Mutations in a minibinder designed against ribosomal protein uL23

The target was the bacterial large ribosomal subunit protein uL23.

Target sequence: MKDARDIIIRPLISEKSSDLMEDSKYTFVVSGKANKIEIKRALEEIFEVKVEAVNTINYKGKRKRLGRYPEGKQPSWKKAVITLAEGSKPIELFENR

Starting binder sequence: SPERERDLERMLRIIRRIINYTGAMARVIAERPGGTLQEIRDVIEEALRVIRRYIRRFREKHQ

Computed backbone of the complex, before any changes:
Amino acid sequence: MKDARDIIIRPLISEKSSDLMEDSKYTFVVSGKANKIEIKRALEEIFEVKVEAVNTINYKGKRKRLGRYPEGKQPSWKKAVITLAEGSKPIELFENR
Amino acid sequence: SPERERDLERMLRIIRRIINYTGAMARVIAERPGGTLQEIRDVIEEALRVIRRYIRRFREKHQ
């Protein structure tokens, strides 16, 4: 199926998402085609963490022109807020290496 | 002051988490087929903007 690294696109770094890290929550931009099960699996594979919950918000690609839209140019994406299970390690740069 | 020290500790803890989270994702982007330096730079710049906001808020509160 889809590679985990194609599902998890980039981090979403804001003051709000950064405050949520105190609650073991991390926020990502993910493929708009990915469901919660795929997102959980991808994150657990990539970061070797245990995910308790995934919450998603769907977004459409943005438009830039009046009266015309770039069909297929701005693919849809999701904001995923994940909650790490109790006992999971945090997401770290220098884990197990 | 105890409040200032508490706020400083929290700020540093959050900044450390941002750095770790950003670095972990930058590695994912770098390892992805088709990943670009521009994507990595955008992520790092976003992290720096947020870090600067935490620092600015702390300085403004404790001046």

All structures and mutational effects described here came from computational prediction, and none was measured.

Introduced into the starting binder, R10E gave a compromised predicted affinity. Arg10, in the binder's first helix, had formed salt bridges with target Asp19 and Glu22 and had also rested against Glu22. Glutamate instead put a negative charge beside Glu22, and binder Arg13 lost its own salt bridge to that residue. Further along the helix, binder Arg27 lost a hydrogen bond to the backbone of target Leu93, while new contacts formed with target Glu92 and Arg5. Replacing attraction with repulsion at this acidic patch was the likely cause of the decline. The starting binder remained the working design.

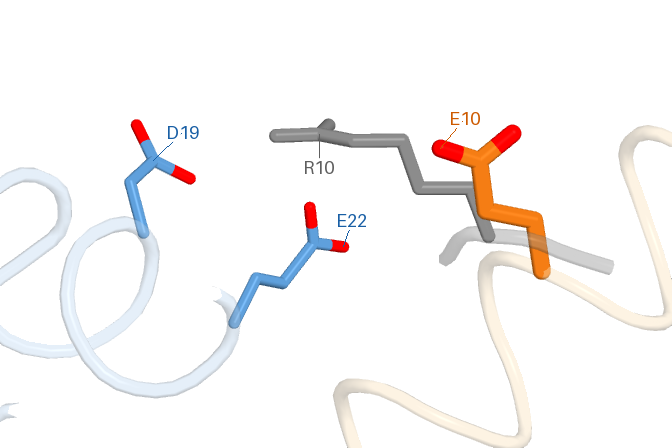
R10E near target Asp19 and Glu22, with the old side chain in gray, the new one in orange and target residues in blue. Here and below, any dashes link polar atoms that lie close in one sampled model; the description keeps to bonds found in a majority of the models.

In silico, the affinity of the G23L+Y54L mutant was on par with that of the working design. Binder Gly23, in the first helix, had only grazed target Leu93, whereas leucine packed against it. In the second helix, binder Tyr54 had lain against target Glu15 and Ser18 and formed hydrogen bonds with Asp19 and the Glu15 backbone. Leucine, which has no hydroxyl group, kept only a marginal contact with Glu15. A gain at one site might have offset a loss at the other, or both mutations might have mattered little. Neither was retained.

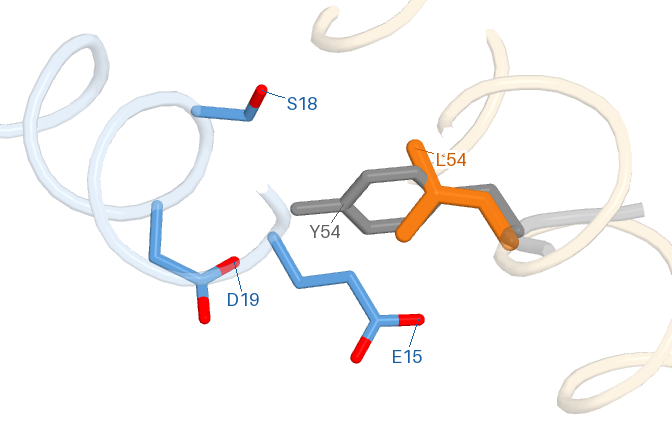
Y54L with target Glu15, Ser18 and Asp19.

In terms of predicted binding, the A47M mutant was essentially unchanged. Ala47, in the binder's second helix, had packed against target Ile13. Methionine, although longer, scarcely reached that residue, and binder Tyr21 also lost contact with it. The extra hydrophobic bulk thus appeared to be tolerated without finding a useful surface to cover, and alanine was kept.

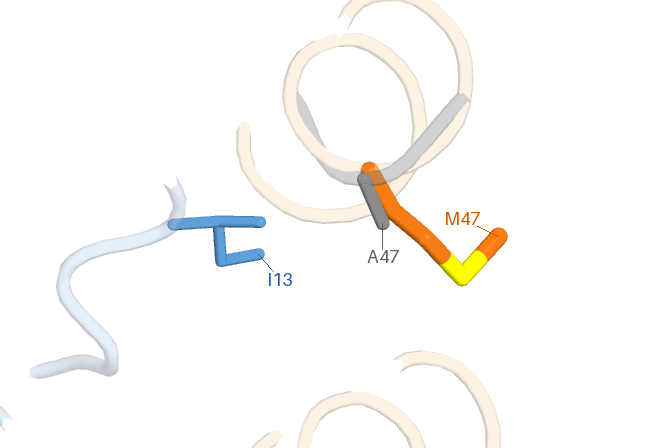
A47M with target Ile13.

For mutant T22E+A24L+I29Y, predicted target binding was greatly diminished. In the working design, binder Thr22 had contacted target Ile13, Ala24 had contacted Phe47, and Ile29 had lain just within reach of Ile9. The mutant could not be placed reliably on the target, so its contacts could not be interpreted. A charge next to hydrophobic Ile13, or crowding by the larger side chains along the first helix, could have been responsible, but the effects could not be separated. All three mutations were discarded.

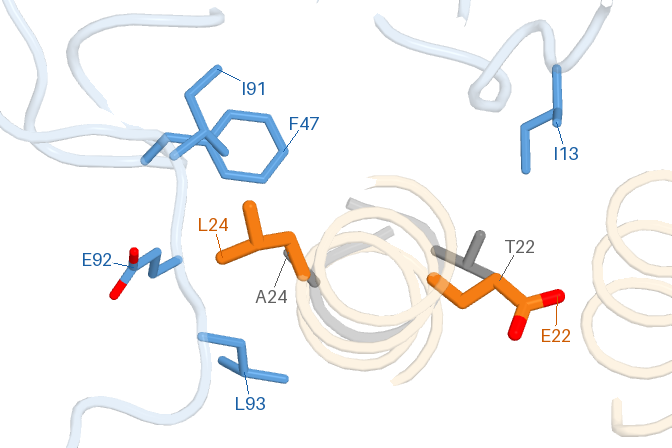
A24L and T22E with target Ile13, Phe47, Ile91, Glu92 and Leu93.

G23L+R59L seemed to enhance predicted affinity. This time binder Leu23 only brushed target Leu93, as glycine had, and position 59 in the second helix had no persistent target contact as either arginine or leucine. The changes lay nearby: binder Asn20 and Ala24 came to rest on target Glu92, and Arg27 on Leu93, while binder Ala47 lost contact with target Ile13. Leucine favors a helix more than glycine does and may have steadied this stretch, but the contacts did not establish which mutation helped. The double mutant became the working design.

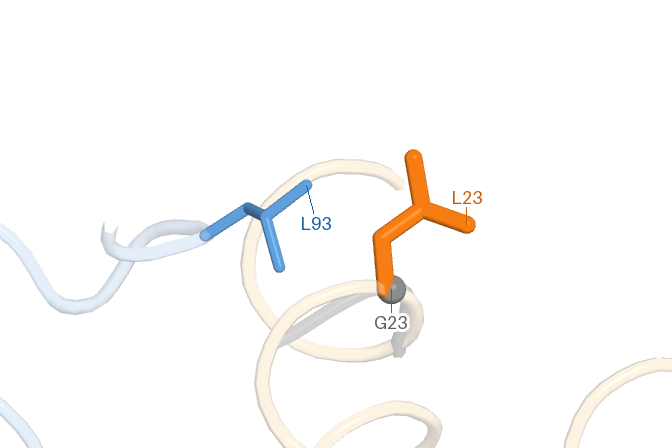
G23L with target Leu93.

R27N+V50S, when placed in the working design, shifted predicted binding unfavorably. Binder Arg27 had packed on target Leu93 and, in this design, hydrogen-bonded to the Phe94 backbone; the shorter asparagine kept only the packing. Val50, in the binder's second helix, had covered target Ile13, Ser14 and Glu15, and serine exchanged those contacts for a hydrogen bond to Ser18. Binder Thr22 also lost contact with target Ile13, and binder Arg53 lost a salt bridge to Glu15. The new hydrogen bond apparently did not make up for these losses, although neither mutation was examined alone. Both were set aside.

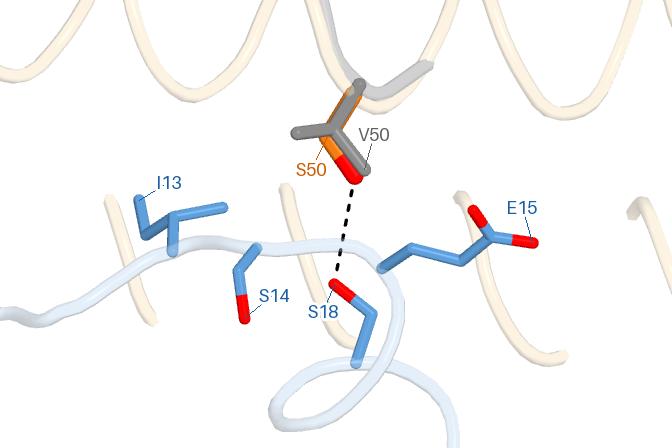
V50S with target Ile13, Ser14, Glu15 and Ser18.

Introduced together, R17L+N20G+P33K gave an improved predicted affinity. Binder Arg17 had packed on target Met21, and leucine reached Pro90 as well. Replacing binder Asn20 with glycine removed its packing on target Glu92 and left only glancing contacts with Ile91, Glu92 and Leu93. Position 33, in the binder's loop, made no lasting target contact before or after. New hydrogen bonds joined the backbones of binder Tyr21 and target Ile91, and linked binder Glu46 to the backbone of target Ile13. Losing the side chain at position 20 may have let the target's C-terminal loop approach more closely, but the gain could be assigned only to the set. All three mutations were carried forward.

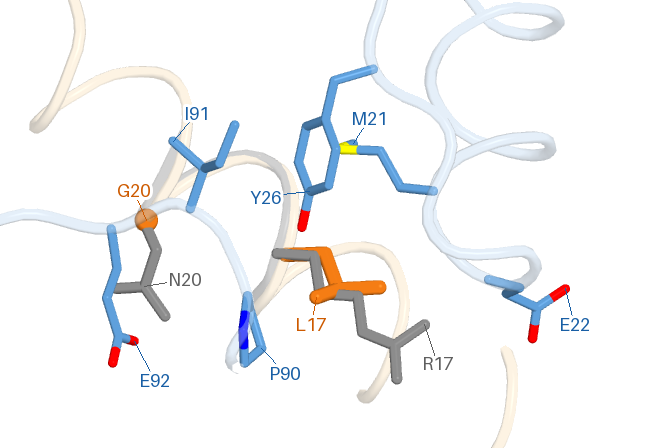
R17L and N20G with target Met21, Glu22, Tyr26, Pro90, Ile91 and Glu92.

The computed affinity of the Y21F mutant improved over that of the working design. Tyr21, in the middle of the binder's first helix, had sat among target Pro11, Ile13, Met21, Tyr26 and Phe28, with hydrogen bonds to the backbones of Leu12, Thr27 and Ile91. Phenylalanine lost these bonds and the Ile13 contact, but kept the other packing and added packing on Ile91. Binder Leu17 also gained contact with target Glu22, and binder Val43 with target Arg10. Because burying a hydroxyl group carries a desolvation cost that hydrogen bonds do not always repay, this largely hydrophobic pocket probably suited the plain aromatic ring better. Y21F was incorporated into the working design.

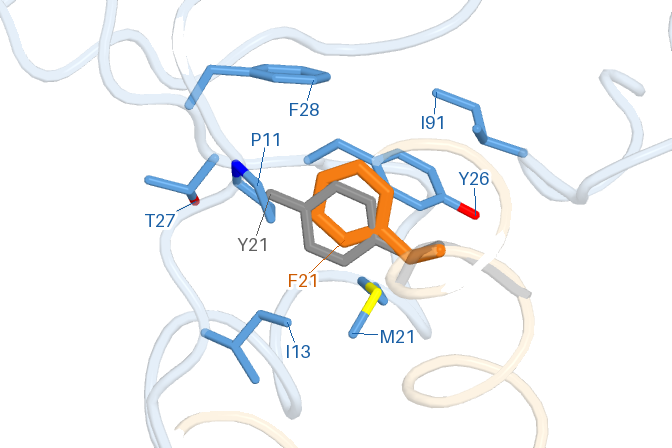
Y21F with target Pro11, Ile13, Met21, Tyr26, Thr27, Phe28 and Ile91.

As modelled, binding of the A24K+V43E mutant was severely impaired. Binder Ala24 had packed on target Glu92, whereas lysine made only fleeting contact with Ile46, Glu92 and Leu93. Val43, in the binder's second helix, had packed on target Arg10 and Pro11; glutamate held neither contact and formed no steady salt bridge with the arginine. Binder Met25 lost target Ile8, and binder Glu46 lost both its packing and its hydrogen bond with Ile13. Charged side chains seemed poorly suited to these closely packed sites, though the share of each was unresolved. The mutant was not retained.

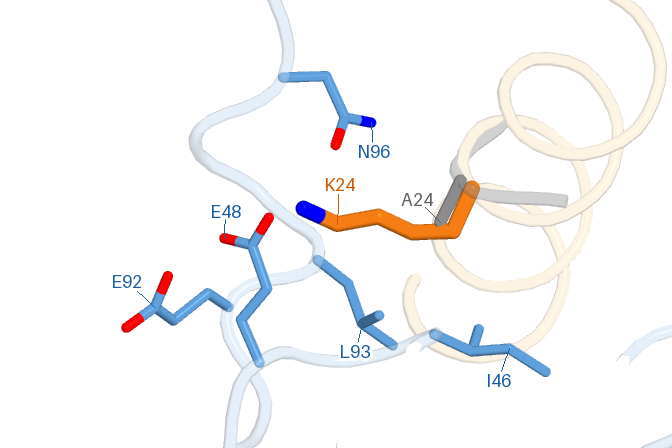
A24K with target Ile46, Glu48, Glu92, Leu93 and Asn96, the previous binder being superimposed on the new pose.

In mutant E31D, predicted target binding was preserved. Glu31, at the end of the binder's first helix, had formed a salt bridge with target Arg5. The shorter aspartate still touched Arg5 but no longer formed the bridge. This peripheral ion pair probably contributed little, as is common where charges remain exposed to water. The working design kept glutamate.

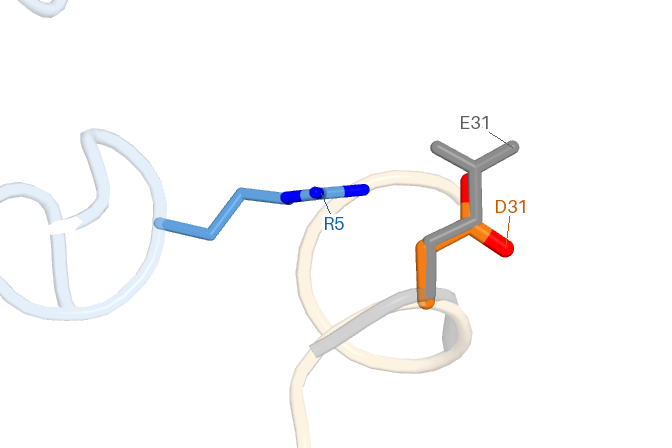
E31D with target Arg5.

L17R, a return to the starting residue, seemed to leave predicted affinity intact. Binder Leu17 had contacted target Met21, Glu22 and Pro90, and arginine retained only Met21. Binder Ile14 and Ile18 lost contact with target Ser18 and Met21, respectively, while binder Gly20 gained a backbone hydrogen bond with target Leu93. Both side chains offer an aliphatic stretch to Met21, which may have been sufficient here. The result also suggested that the earlier gain from R17L+N20G+P33K need not have come from leucine, although the background now included Phe21. Leu17 stayed in the working design.

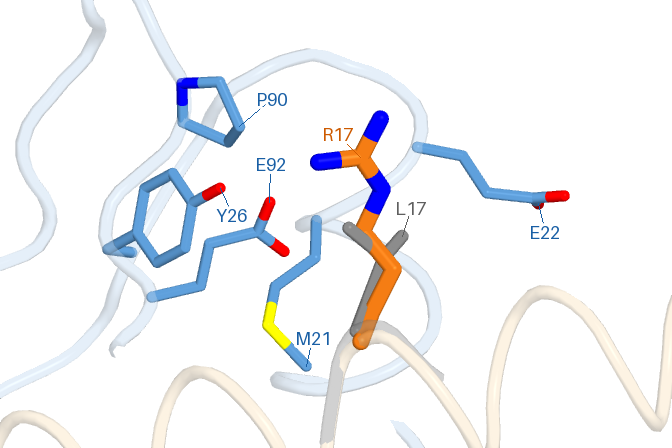
L17R with target Met21, Glu22, Tyr26, Pro90 and Glu92.

M25L+E31D+R32E, when placed in the working design, shifted predicted binding sharply for the worse. Met25, in the binder's first helix, had reached target Ile8, Arg10, Pro11, Phe28 and Phe47, whereas the shorter, branched leucine reached only Pro11 and Phe47. Binder Asp31 made no steady contact in place of the salt bridge to target Arg5. In the binder's loop, glutamate at position 32 still touched Arg5 but lacked arginine's hydrogen bond to the backbone of target Ile9. Since E31D alone had been neutral, the loss more likely arose from poorer filling of the Met25 pocket, the charge reversal at position 32, or the combination. None of these mutations was kept.

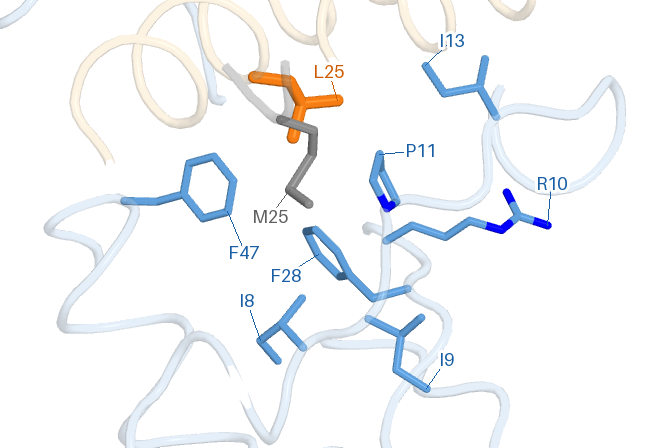
M25L with target Ile8, Ile9, Arg10, Pro11, Ile13, Phe28 and Phe47.

Introduced on its own, A24M gave a compromised predicted affinity. Where binder Ala24 had rested on target Glu92, methionine packed on Phe47 and Ile91, and binder Phe21 gained contact with target Ile13. However, binder Arg27 no longer packed on target Leu93, nor Leu17 on Glu22. Despite its hydrophobic contacts, the larger side chain may have disturbed the fit of the first helix against the target's C-terminal loop. A preference for a small residue here was also consistent with the earlier mutants carrying Leu24 or Lys24, and alanine was retained.

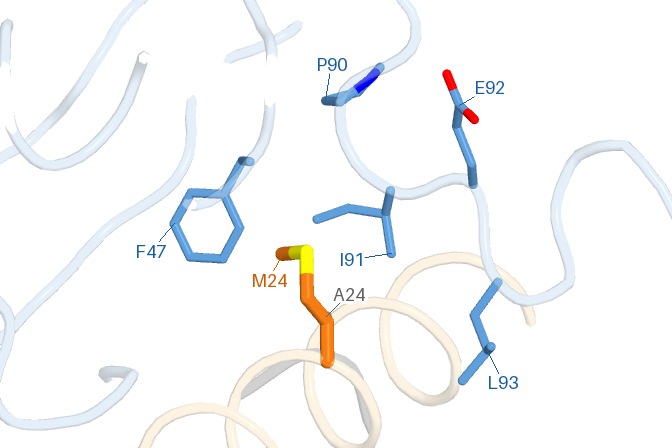
A24M with target Phe47, Pro90, Ile91, Glu92 and Leu93.

In silico, the affinity of the R10F+I18R mutant declined steeply relative to the working design. Binder Arg10 had paired with target Asp19 and Glu22, and binder Ile18 had packed on target Ser18 and Met21. No dependable bound arrangement emerged for the mutant, so any explanation rested on those former contacts. Phenylalanine could not supply the salt bridges, and arginine would have brought a long, charged side chain into a site filled by a compact hydrophobic one. Either could have contributed, and both were discarded.

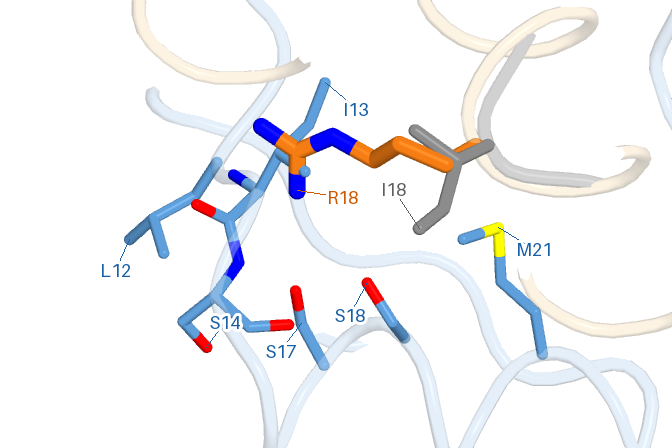
I18R with target Leu12, Ile13, Ser14, Ser17, Ser18 and Met21, the mutant being superimposed on the earlier design's pose.

With respect to predicted binding, the A24D+V43S mutant was strongly impaired. Binder Asp24 kept alanine's contact with target Glu92 and added packing and a backbone hydrogen bond at Leu93. Binder Ser43 kept valine's contact with target Pro11 but lost Arg10. Elsewhere, binder Thr22, Leu23 and Ile29 gained contacts, while binder Ile18 lost target Met21 and Met25 lost Ile8. The contacts alone did not readily explain so large a decline. An acidic residue beside Glu92 and the removal of hydrophobic surface at position 43 were both plausible costs. The working design was left as it was.

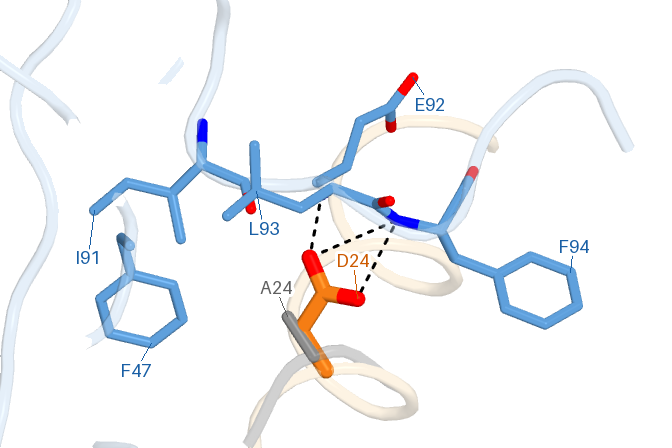
A24D with target Phe47, Ile91, Glu92, Leu93 and Phe94.

In mutant Y54L, predicted target binding was preserved. As in the earlier double mutant, leucine gave up the hydrogen bonds and packing of binder Tyr54 around target Glu15, Ser18 and Asp19, leaving a faint contact with Glu15. Binder Ile18 also lost contact with target Met21. Both mutants carrying Leu54 had therefore matched their parents, suggesting that these interactions added little net stability. Tyrosine was kept.

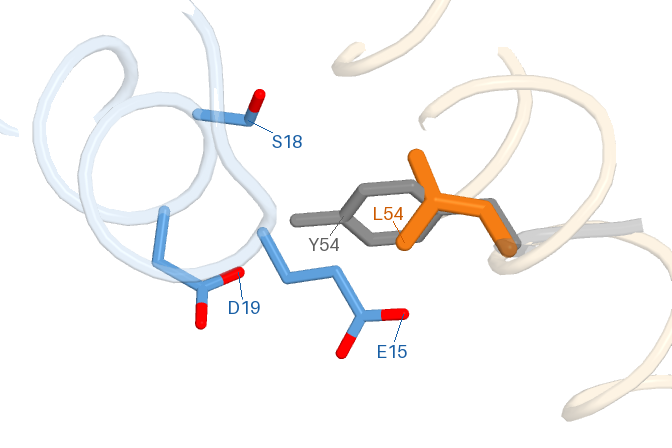
Y54L with target Glu15, Ser18 and Asp19.

The best design overall was the one obtained with Y21F, which carried R17L+N20G+Y21F+G23L+P33K+R59L relative to the start. Its predicted binding was far better than that of the starting binder, and its interface was modelled with confidence.

Final binder sequence: SPERERDLERMLRIIRLIIGFTLAMARVIAERKGGTLQEIRDVIEEALRVIRRYIRRFLEKHQ

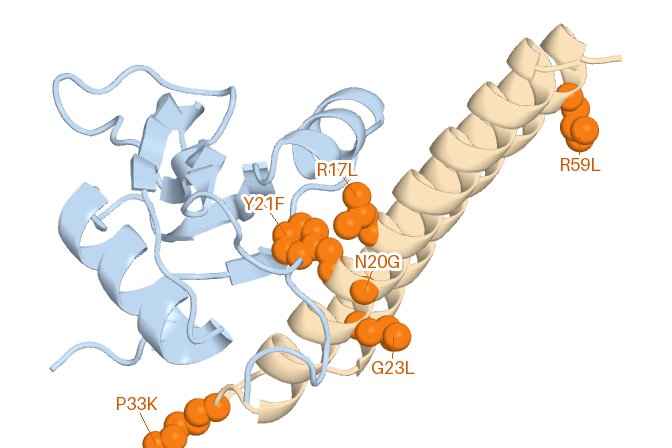
The final complex, with the target in pale blue, the binder in pale orange and the side chains that differ from the start as orange spheres.

Taken together, the predictions favored a hydrophobic center on the binder's first helix. Phenylalanine was preferred to tyrosine at position 21, in the pocket formed by target Pro11, Met21, Tyr26, Phe28 and Ile91. Beside it, binder Met25 reached from target Ile8 to Phe47, and position 24 did best as a small alanine. Compact hydrophobic residues appeared suitable at binder positions 18, 43 and 50, facing target Met21, Pro11 and Ile13, respectively, although these positions, like 25, were changed only in combinations. Gly20 and Leu23, next to the target's C-terminal loop, likewise entered only as parts of favorable sets.

Around this center, the predictions favored a positive charge at binder position 10, opposite target Asp19 and Glu22, and more tentatively arginines at 27 and 32 that could reach the target backbone. Binder positions 17, 31, 47 and 54 tolerated the substitutions tried. They argued against an acidic residue at position 10 and added bulk at 24 and, on the evidence of combined mutations, against charged or small polar residues in the hydrophobic packing sites.